Fitting an antibody Fv to a nucleotidyl transferase domain

A surface that mixes greasy side chains with charged and polar ones poses a chemical problem: a binder has to cover the first kind while replacing the water it strips from the second. The site here, on a polymerase nucleotidyl transferase domain-containing protein, was such a surface. No experiments stand behind the structures or binding outcomes below; all are computed predictions.

Target sequence: MTKIEKIKTRLREQVSYLKKQYHIKTLGIFGSYVRGEETPNSDLDILVEFESEYHFGLLTFCRLENYLSDLLGVQVDLVMKDSLKPKIGEQILSEVIYL

Starting Fv: VH: QVQLQQSGAELAKPGASVNLSCKASGYTFTDYDIHWVKQRPGQGLEWIGYIDPYNGDKSYNQQFKDKATLTADKSSSTAYMQLSRLTYEDSSVYYCARFDYYRSPFYKPSVVWGTGTTVTVSS VL: DVLMTQIPLSLPVSLGDQASISCRSSQNLSGEYSNTYLEWYLQKPGQSPKLLIYKVSKRASGVPDRFSGSGSGTDFTLKISRVEAEDLGVYYCFQLQYLPPTFGSGTKLEIK

Backbone model:
């Protein structure tokens, strides 16, 4: 089982908890792991969108990023979907794998 | 450019209350938390709390939960901190700050600090 | 609360010297995979603080490469390879790993 397949499996096991605990609407992975370009030192890029009535604060964001890093055994770069710039956003949205 | 303009110096008596303002410009006010920090003369910095201007969610350092009340007005792009039951220990410079990092790894973060408001409590 | 202790409290230097400032936390801020949210700020006299270093070792925008941060666990260091007059002021470490976020006691960098 590839590293990306293990990561997807771990996240899927936690999706209900994550959505409930952190009010997450959508959760996806993107970047080098999805493109098959990762190195042993690559960070895992995770795209998150929160429920429309919920606004995610800075401090909770930091804790969620580190919770995911510990869960997945890789340093996670958490990205809010609504913070994407147009050019970078098009690339990310074209490759993202939603869970 | 992003700016946080704070209200002018406050002189108050013990037992009174003051309301400090922090007017944001150059960005979408509701996109970022506003944090508040206390600095006593010649001493370090203490984190007071933050408010999310989008929905009014807030969190306080336990030391300040009975001292400070944080609010935000979306229509004026202004965050407020009320300090109540003032004592001489409340004499300080108070900053607001906007943190612009950890939303996207594609930017280096920045922190914009307000201009500071000096509060002097004396009889 | 996480107590952040800085050493020294005052650091007299000559221009061009290397300076080293230590910050120690009362709790471990590092994990095997997690980010360590440890920052360094400079506050010049009469000014608001300015972010220098975030996540232990990353320089903020516009910060010259003579500033470097390092450390893990409970021990963190800010180094200035060649002190310039514009570097004088009070340096604070700051953790936002745990609530409440807390600042260090401050280190004043000043001319001998």

Binder residues carry HC for the heavy chain or LC for the light chain, and unprefixed residues belong to the target. Numbering is sequential along each chain. Each design was built on, and compared with, the best one so far, called the baseline.

HC N55S + LC K55R + LC L99F was predicted to bind worse than the starting baseline. LC K55 had formed a salt bridge with E65, LC L99 had rested against L59, and HC N55 had only grazed H55. Arginine keeps the charge and phenylalanine the greasiness, so altered shape may have been the trouble, but the variant could not be placed reliably on the target.

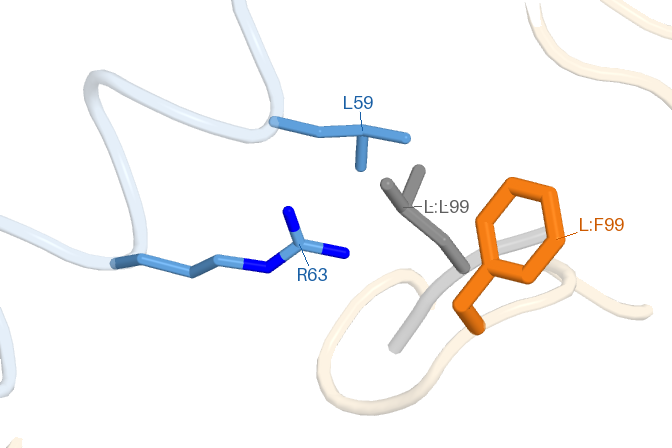
LC L99F near target L59 and R63, with the old side chain gray, the new one orange and target residues blue. The close-ups each come from a single predicted structure, whose polar contacts are dashed; some don't hold up in repeat predictions, and the text doesn't count them.

In the LC Y33F + LC Y37V + LC L96A design, the predicted interaction was greatly weakened. In CDR-L1, LC Y33 had lain across S69, G73 and V74, while LC Y37 had touched C62 and hydrogen-bonded to E65. LC L96, in CDR-L3, had met L59. Each mutation removed atoms from a contacting residue, though without a dependable structure their effects could not be traced.

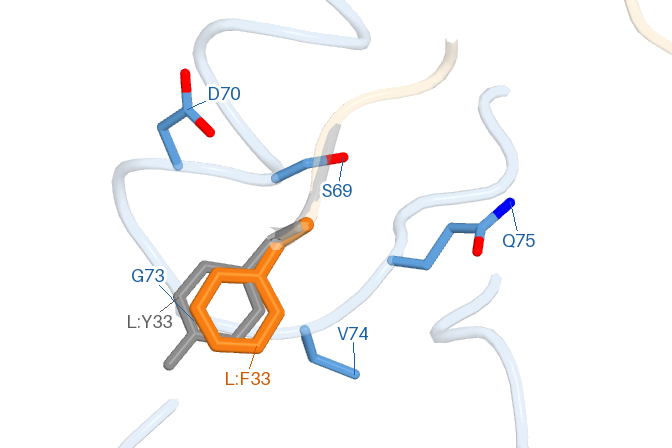
LC Y33F with target S69, D70, G73, V74 and Q75.

Modelling suggested that LC Y37R + LC P101Y loosened binding sharply. Arginine might seem a natural partner for E65, but it gave up the ring that had met C62, and tyrosine added bulk where the compact LC P101 had sat against L59. Whether any new contact formed remained uncertain.

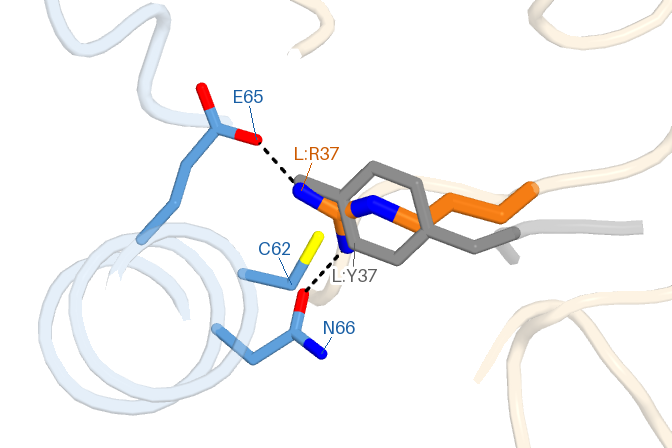
LC Y37R with target C62, E65 and N66.

Given HC D57S, the binder was expected to bind about as well as before. Neither aspartate nor serine at this CDR-H2 position kept a lasting contact with the target, which probably explains why the charge mattered so little. The baseline stayed as it was.

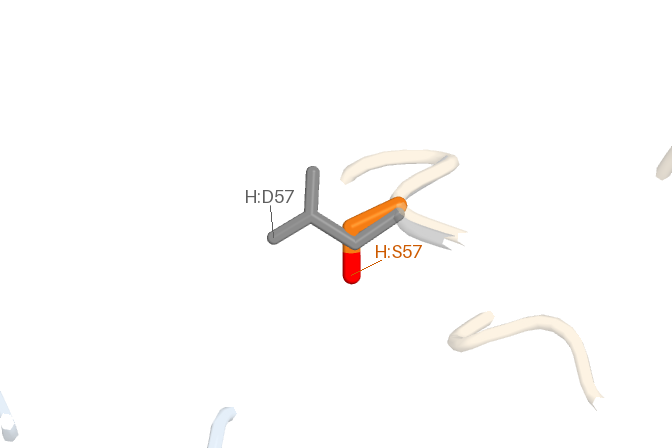
HC D57S, with the old binder overlaid on the new pose and no target residue close enough to draw.

With LC Y33D + LC N35Q + LC L99F, the computed interaction was much weaker. LC N35 had hydrogen-bonded to E65, N66 and Q75. Such bonds depend on distance and angle, so glutamine's extra carbon could have misplaced the amide. However, the design also removed the LC Y33 ring and enlarged a neighbour of L59, and no trustworthy pose emerged.

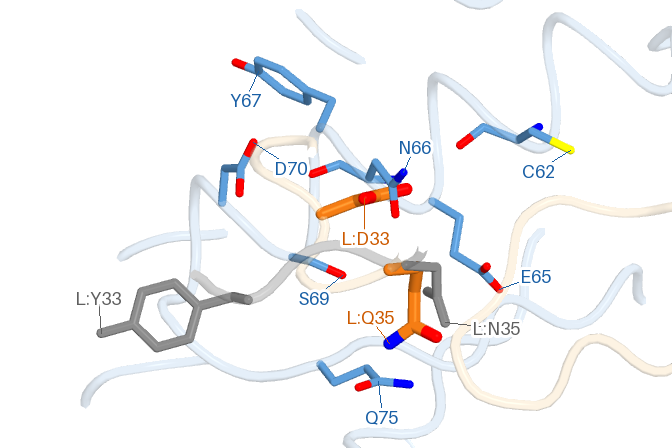
LC Y33D + LC N35Q overlaid on the earlier pose, near target E65, N66, S69 and Q75.

The model indicated that HC Y102D + LC Y33A loosened binding. HC Y102, in CDR-H3, had covered L58, F61 and C62, a nonpolar patch on a helix where burying a carboxylate should be costly. Alanine also offered little to replace the LC Y33 ring. Either could have contributed, and the new contacts were unresolved.

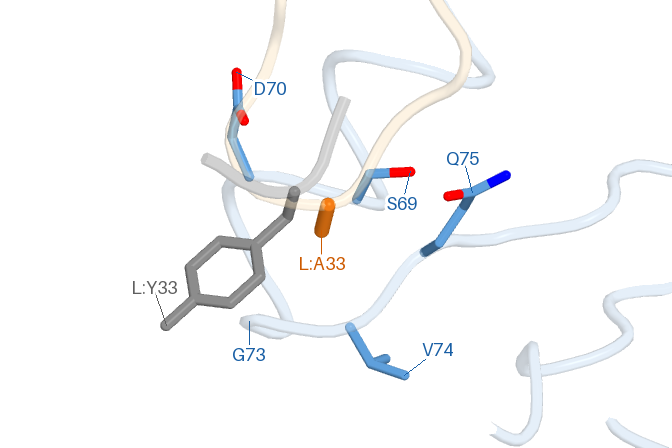
LC Y33A overlaid on the earlier pose, near target S69, G73 and V74.

Given LC Y37V alone, the binder was predicted to bind worse. Its placement was uncertain, but a single mutation tied the loss to this position. Valine is short and has no hydroxyl, so it presumably gave up both the hydrogen bond to E65 and the ring's contact with C62.

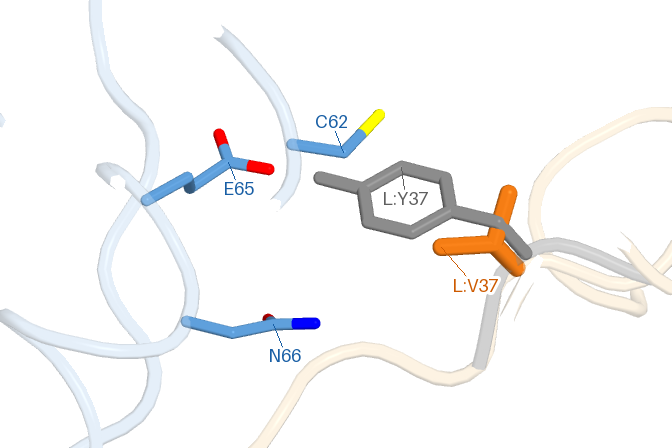
LC Y37V with target C62, E65 and N66.

In the HC D33H + HC D52Y + HC Y102G design, the modelled interaction was weakened. HC D33 had touched G57 and hydrogen-bonded to the L58 backbone, and HC D52 had leaned on H55. Larger rings may have crowded that loop while glycine uncovered the nonpolar patch, although no reliable complex was available to confirm either.

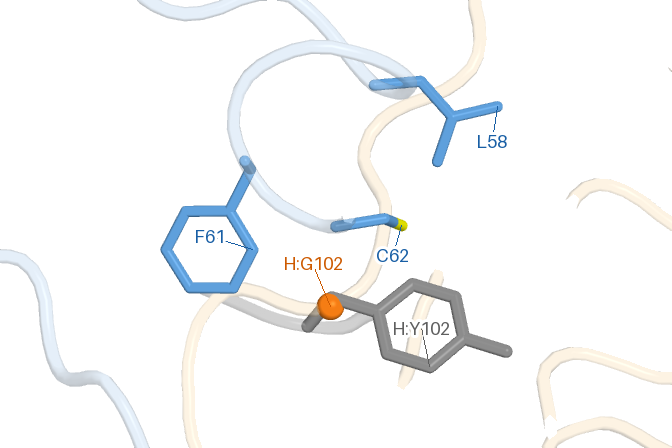
HC Y102G with target L58, F61 and C62.

The calculations suggested that HC Y102N + LC L96R loosened binding. Asparagine replaced the ring over L58, F61 and C62, and a charged side chain replaced the leucine beside L59. Both seem poor matches for a greasy surface, though the variant's geometry was unsettled.

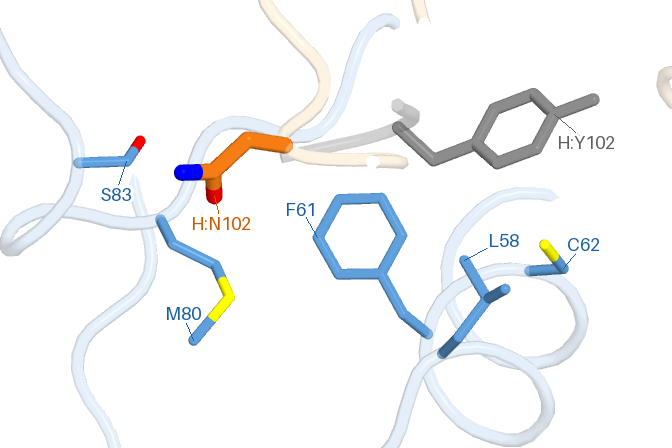
HC Y102N overlaid on the earlier pose, near target L58, F61, C62, M80 and S83.

Given HC P109R, the binder was expected to bind better, and this became the baseline. The CDR-H3 proline had made no persistent contact, whereas arginine reached L58, presumably through its long hydrocarbon stem. Elsewhere, HC Y101 gained M80, and LC Y37 gained contact with N66 and a hydrogen bond to the C62 backbone. Hydrogen bonds from HC R103 to S83 and from LC N35 to E65 were lost. Removing proline's rigid ring may have let the loop resettle.

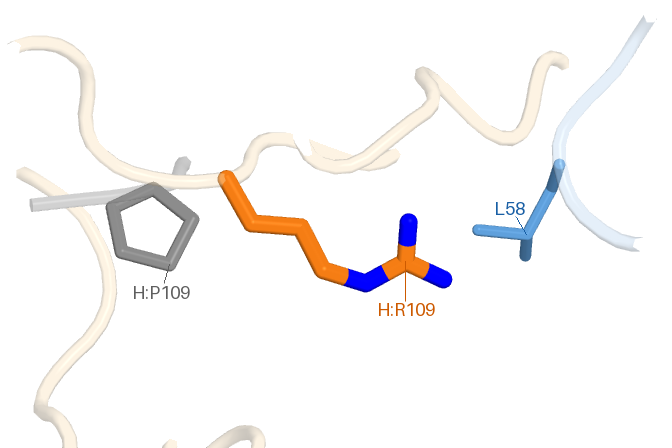
HC P109R with target L58.

In the HC D52N + HC P105K + HC F106Y design, the predicted interaction was strengthened, and all three mutations were carried forward. HC P105 had only skimmed D77 and V79, but lysine lay against D77 and formed a salt bridge with D45, bringing positive charge to an acidic spot. HC Y106 kept phenylalanine's contacts with I88 and I92 and added F30 and V79. HC N52, whose amide can donate a hydrogen bond as aspartate cannot, turned a faint contact into a bond to the H55 backbone. HC Y107 also gained L84. No single mutation could be credited.

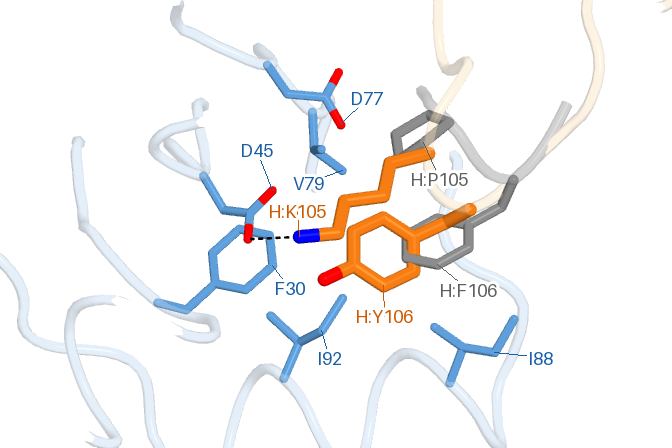
HC F106Y + HC P105K with target F30, D45, D77, V79, I88 and I92.

The modelled complex suggested that HC Y102I + HC R109F + LC N35T loosened binding greatly. HC I102 left L58, F61 and C62 for M80 and S83, and HC F109 lost arginine's by then faint contact with L58. LC T35 kept only its backbone hydrogen bond to N66, giving up asparagine's side-chain bonds to N66, Q75 and the V76 backbone. The salt bridge from HC K105 to D45 also vanished, so the disruption extended beyond the mutated positions.

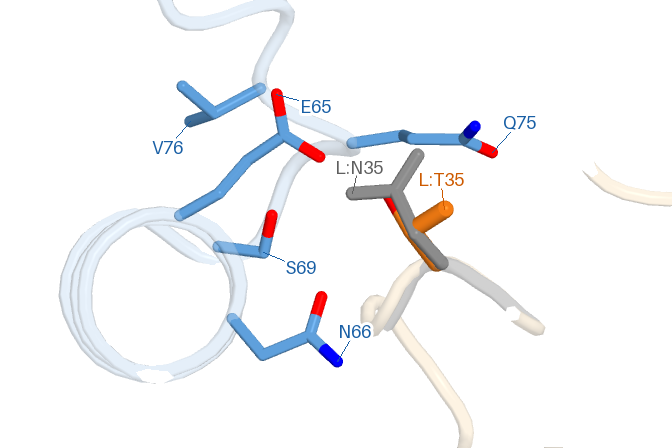
LC N35T with target E65, N66, S69, Q75 and V76.

Given HC F99W + HC Y107K, the binder was predicted to bind worse. Tryptophan still met L58, as phenylalanine had. HC Y107 had lain along S83, L84 and K85, hydrogen-bonding to the S83 and K85 backbones, and lysine held none of this, perhaps repelled by K85. That made HC Y107K the likelier cause, though it was not tested alone.

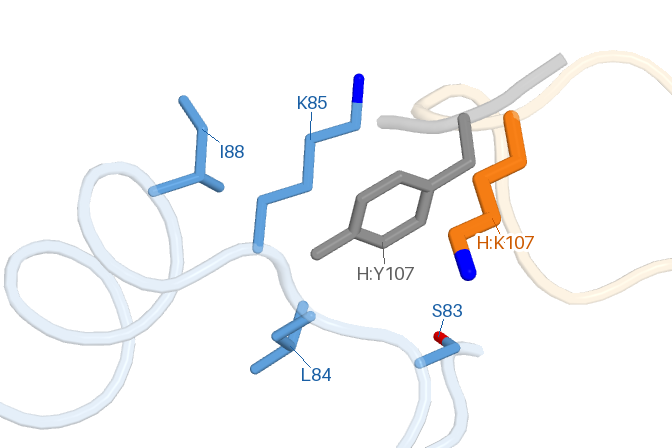
HC Y107K with target S83, L84, K85 and I88.

With HC Y54D + HC Y101N, the computed interaction was greatly strengthened, and both mutations joined the baseline. HC Y54 had contacted E53 and H55, whereas aspartate merely brushed E53. HC N101 kept the hydrogen bond to the F56 backbone and the contacts with L58 and F61, but shed tyrosine's packing against F56, G57 and M80. Meanwhile, the HC T30 backbone bonded to H55, HC W47 met L59 and HC R103 settled against M80, while HC Y106 lost F30 and HC Y107 lost L84 and its bond to K85. Smaller side chains may have let the heavy chain seat better, but the contacts did not clearly explain so large a gain.

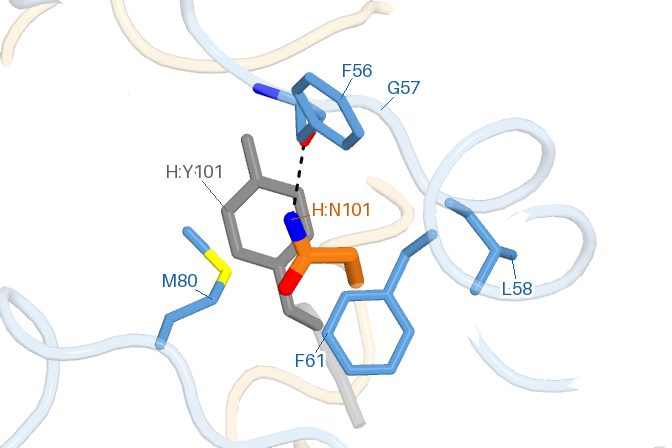
HC Y101N with target F56, G57, L58, F61 and M80.

Modelling indicated that LC Y33T + LC Y37V loosened binding severely. By now LC Y37 was hydrogen-bonding to E65, N66 and the C62 backbone, which valine's side chain cannot do. Threonine probably covered less of S69, G73 and V74 than the ring had, but the complex could not be modelled with confidence.

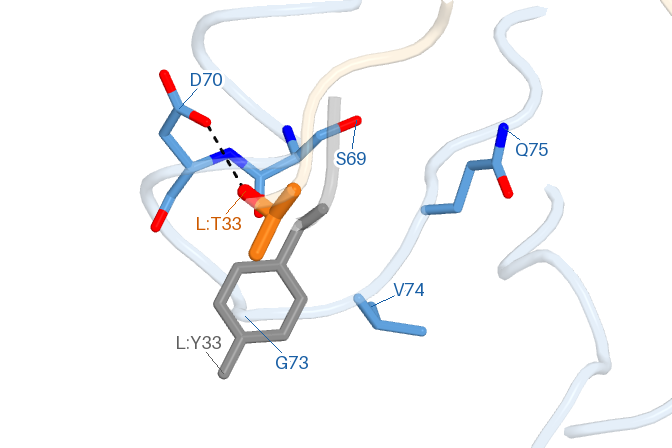
LC Y33T with target S69, D70, G73, V74 and Q75.

Given HC Y102G alone, the binder was expected to bind worse. Glycine scarcely reached L58 and F61 and lost C62. Its neighbour HC R103 lost both its backbone hydrogen bond and its packing with M80, and new contacts by HC N101 and HC Y106 did not compensate. The tyrosine therefore seemed both to cover the patch and to steady the loop.

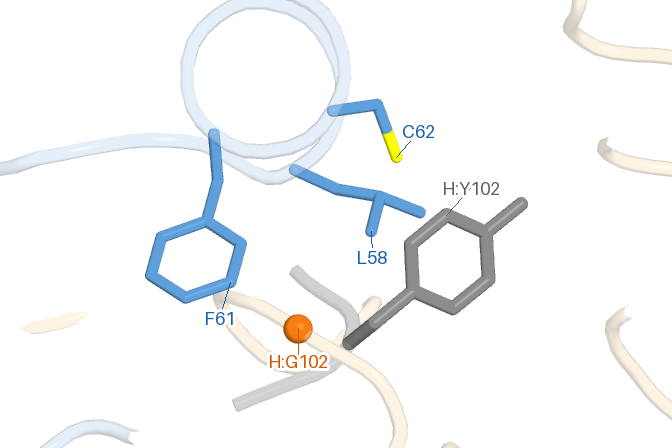
HC Y102G beside target L58, F61 and C62.

In the HC Y106P + LC Y33N design, the predicted interaction was far weaker. HC Y106 had nestled among V79, L84, I88 and I92, and LC Y33 had covered S69, G73 and V74. Losing both rings plausibly exposed both surfaces, and proline may have bent CDR-H3, though the variant had no clear placement.

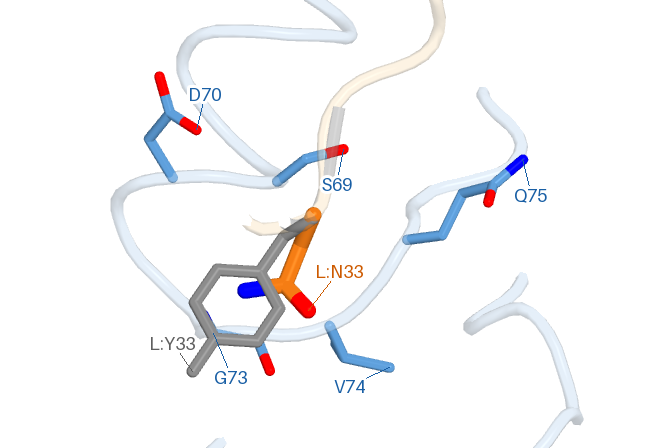
LC Y33N with target S69, D70, G73, V74 and Q75.

The modelled complex suggested that HC Y102L + HC Y106D + LC Y37F loosened binding greatly. HC L102 left the helical patch for S83, much as isoleucine had, hinting that greasiness alone was not enough there. HC D106 lost hold of the hydrophobic cluster around I88. LC F37 still touched C62 and N66 but, lacking the hydroxyl, made none of tyrosine's hydrogen bonds. These costs could not be separated.

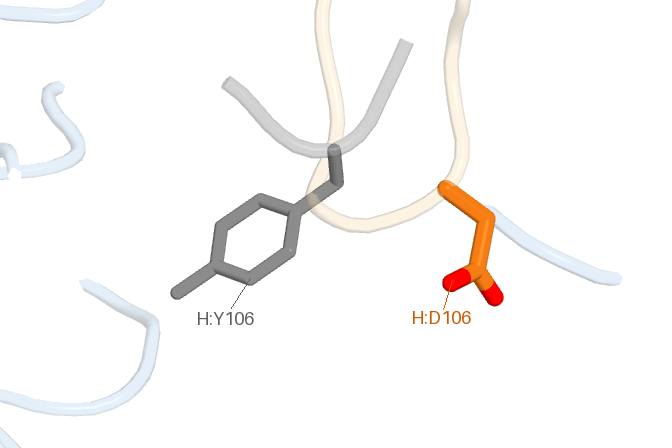
HC Y106D, with the old binder overlaid on the new pose and no target residue close enough to draw.

The best design overall carried HC D52N + HC Y54D + HC Y101N + HC P105K + HC F106Y + HC P109R, with the light chain unchanged. It was predicted to bind far better than the starting Fv, and its interface was modelled with confidence.

Final Fv: VH: QVQLQQSGAELAKPGASVNLSCKASGYTFTDYDIHWVKQRPGQGLEWIGYINPDNGDKSYNQQFKDKATLTADKSSSTAYMQLSRLTYEDSSVYYCARFDNYRSKYYKRSVVWGTGTTVTVSS VL: DVLMTQIPLSLPVSLGDQASISCRSSQNLSGEYSNTYLEWYLQKPGQSPKLLIYKVSKRASGVPDRFSGSGSGTDFTLKISRVEAEDLGVYYCFQLQYLPPTFGSGTKLEIK

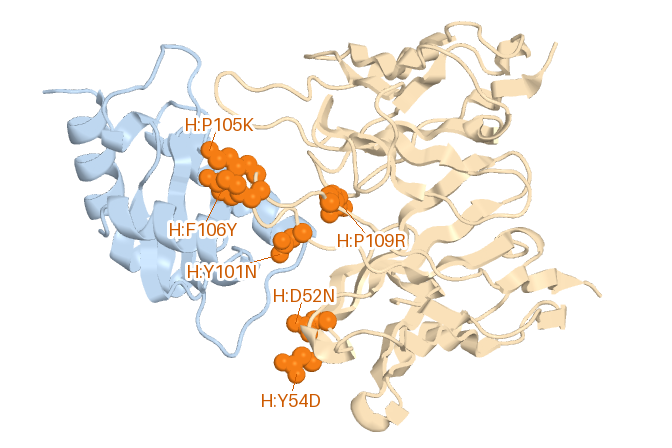
The whole final complex, with the target pale blue, the binder pale orange and side chains that differ from the start as orange spheres.

The predictions favored nonpolar cover over the target's L58, L59, F61 and C62. HC Y102 supplied a ring that no tested replacement matched, HC F99 and HC R109 met L58, and HC W47, HC Y50, LC L96 and LC P101 surrounded L59. They also favored an aromatic at HC 106 for the cluster around I88 and, on the evidence of combined mutations, lysine at HC 105 facing D45 and D77 and compact polar residues at HC 52, HC 54 and HC 101.

On the polar side, around E65, N66 and Q75, the predictions favored precise hydrogen bonding from tyrosine at LC 37 and, less certainly, asparagine at LC 35, supported by LC K55 paired with E65 and LC Y33 lying over S69, G73 and V74. They argued against shrinking HC Y102 or LC Y37, placing charged groups directly on the greasy patches, and assuming that a similar side chain would keep the same hydrogen bonds.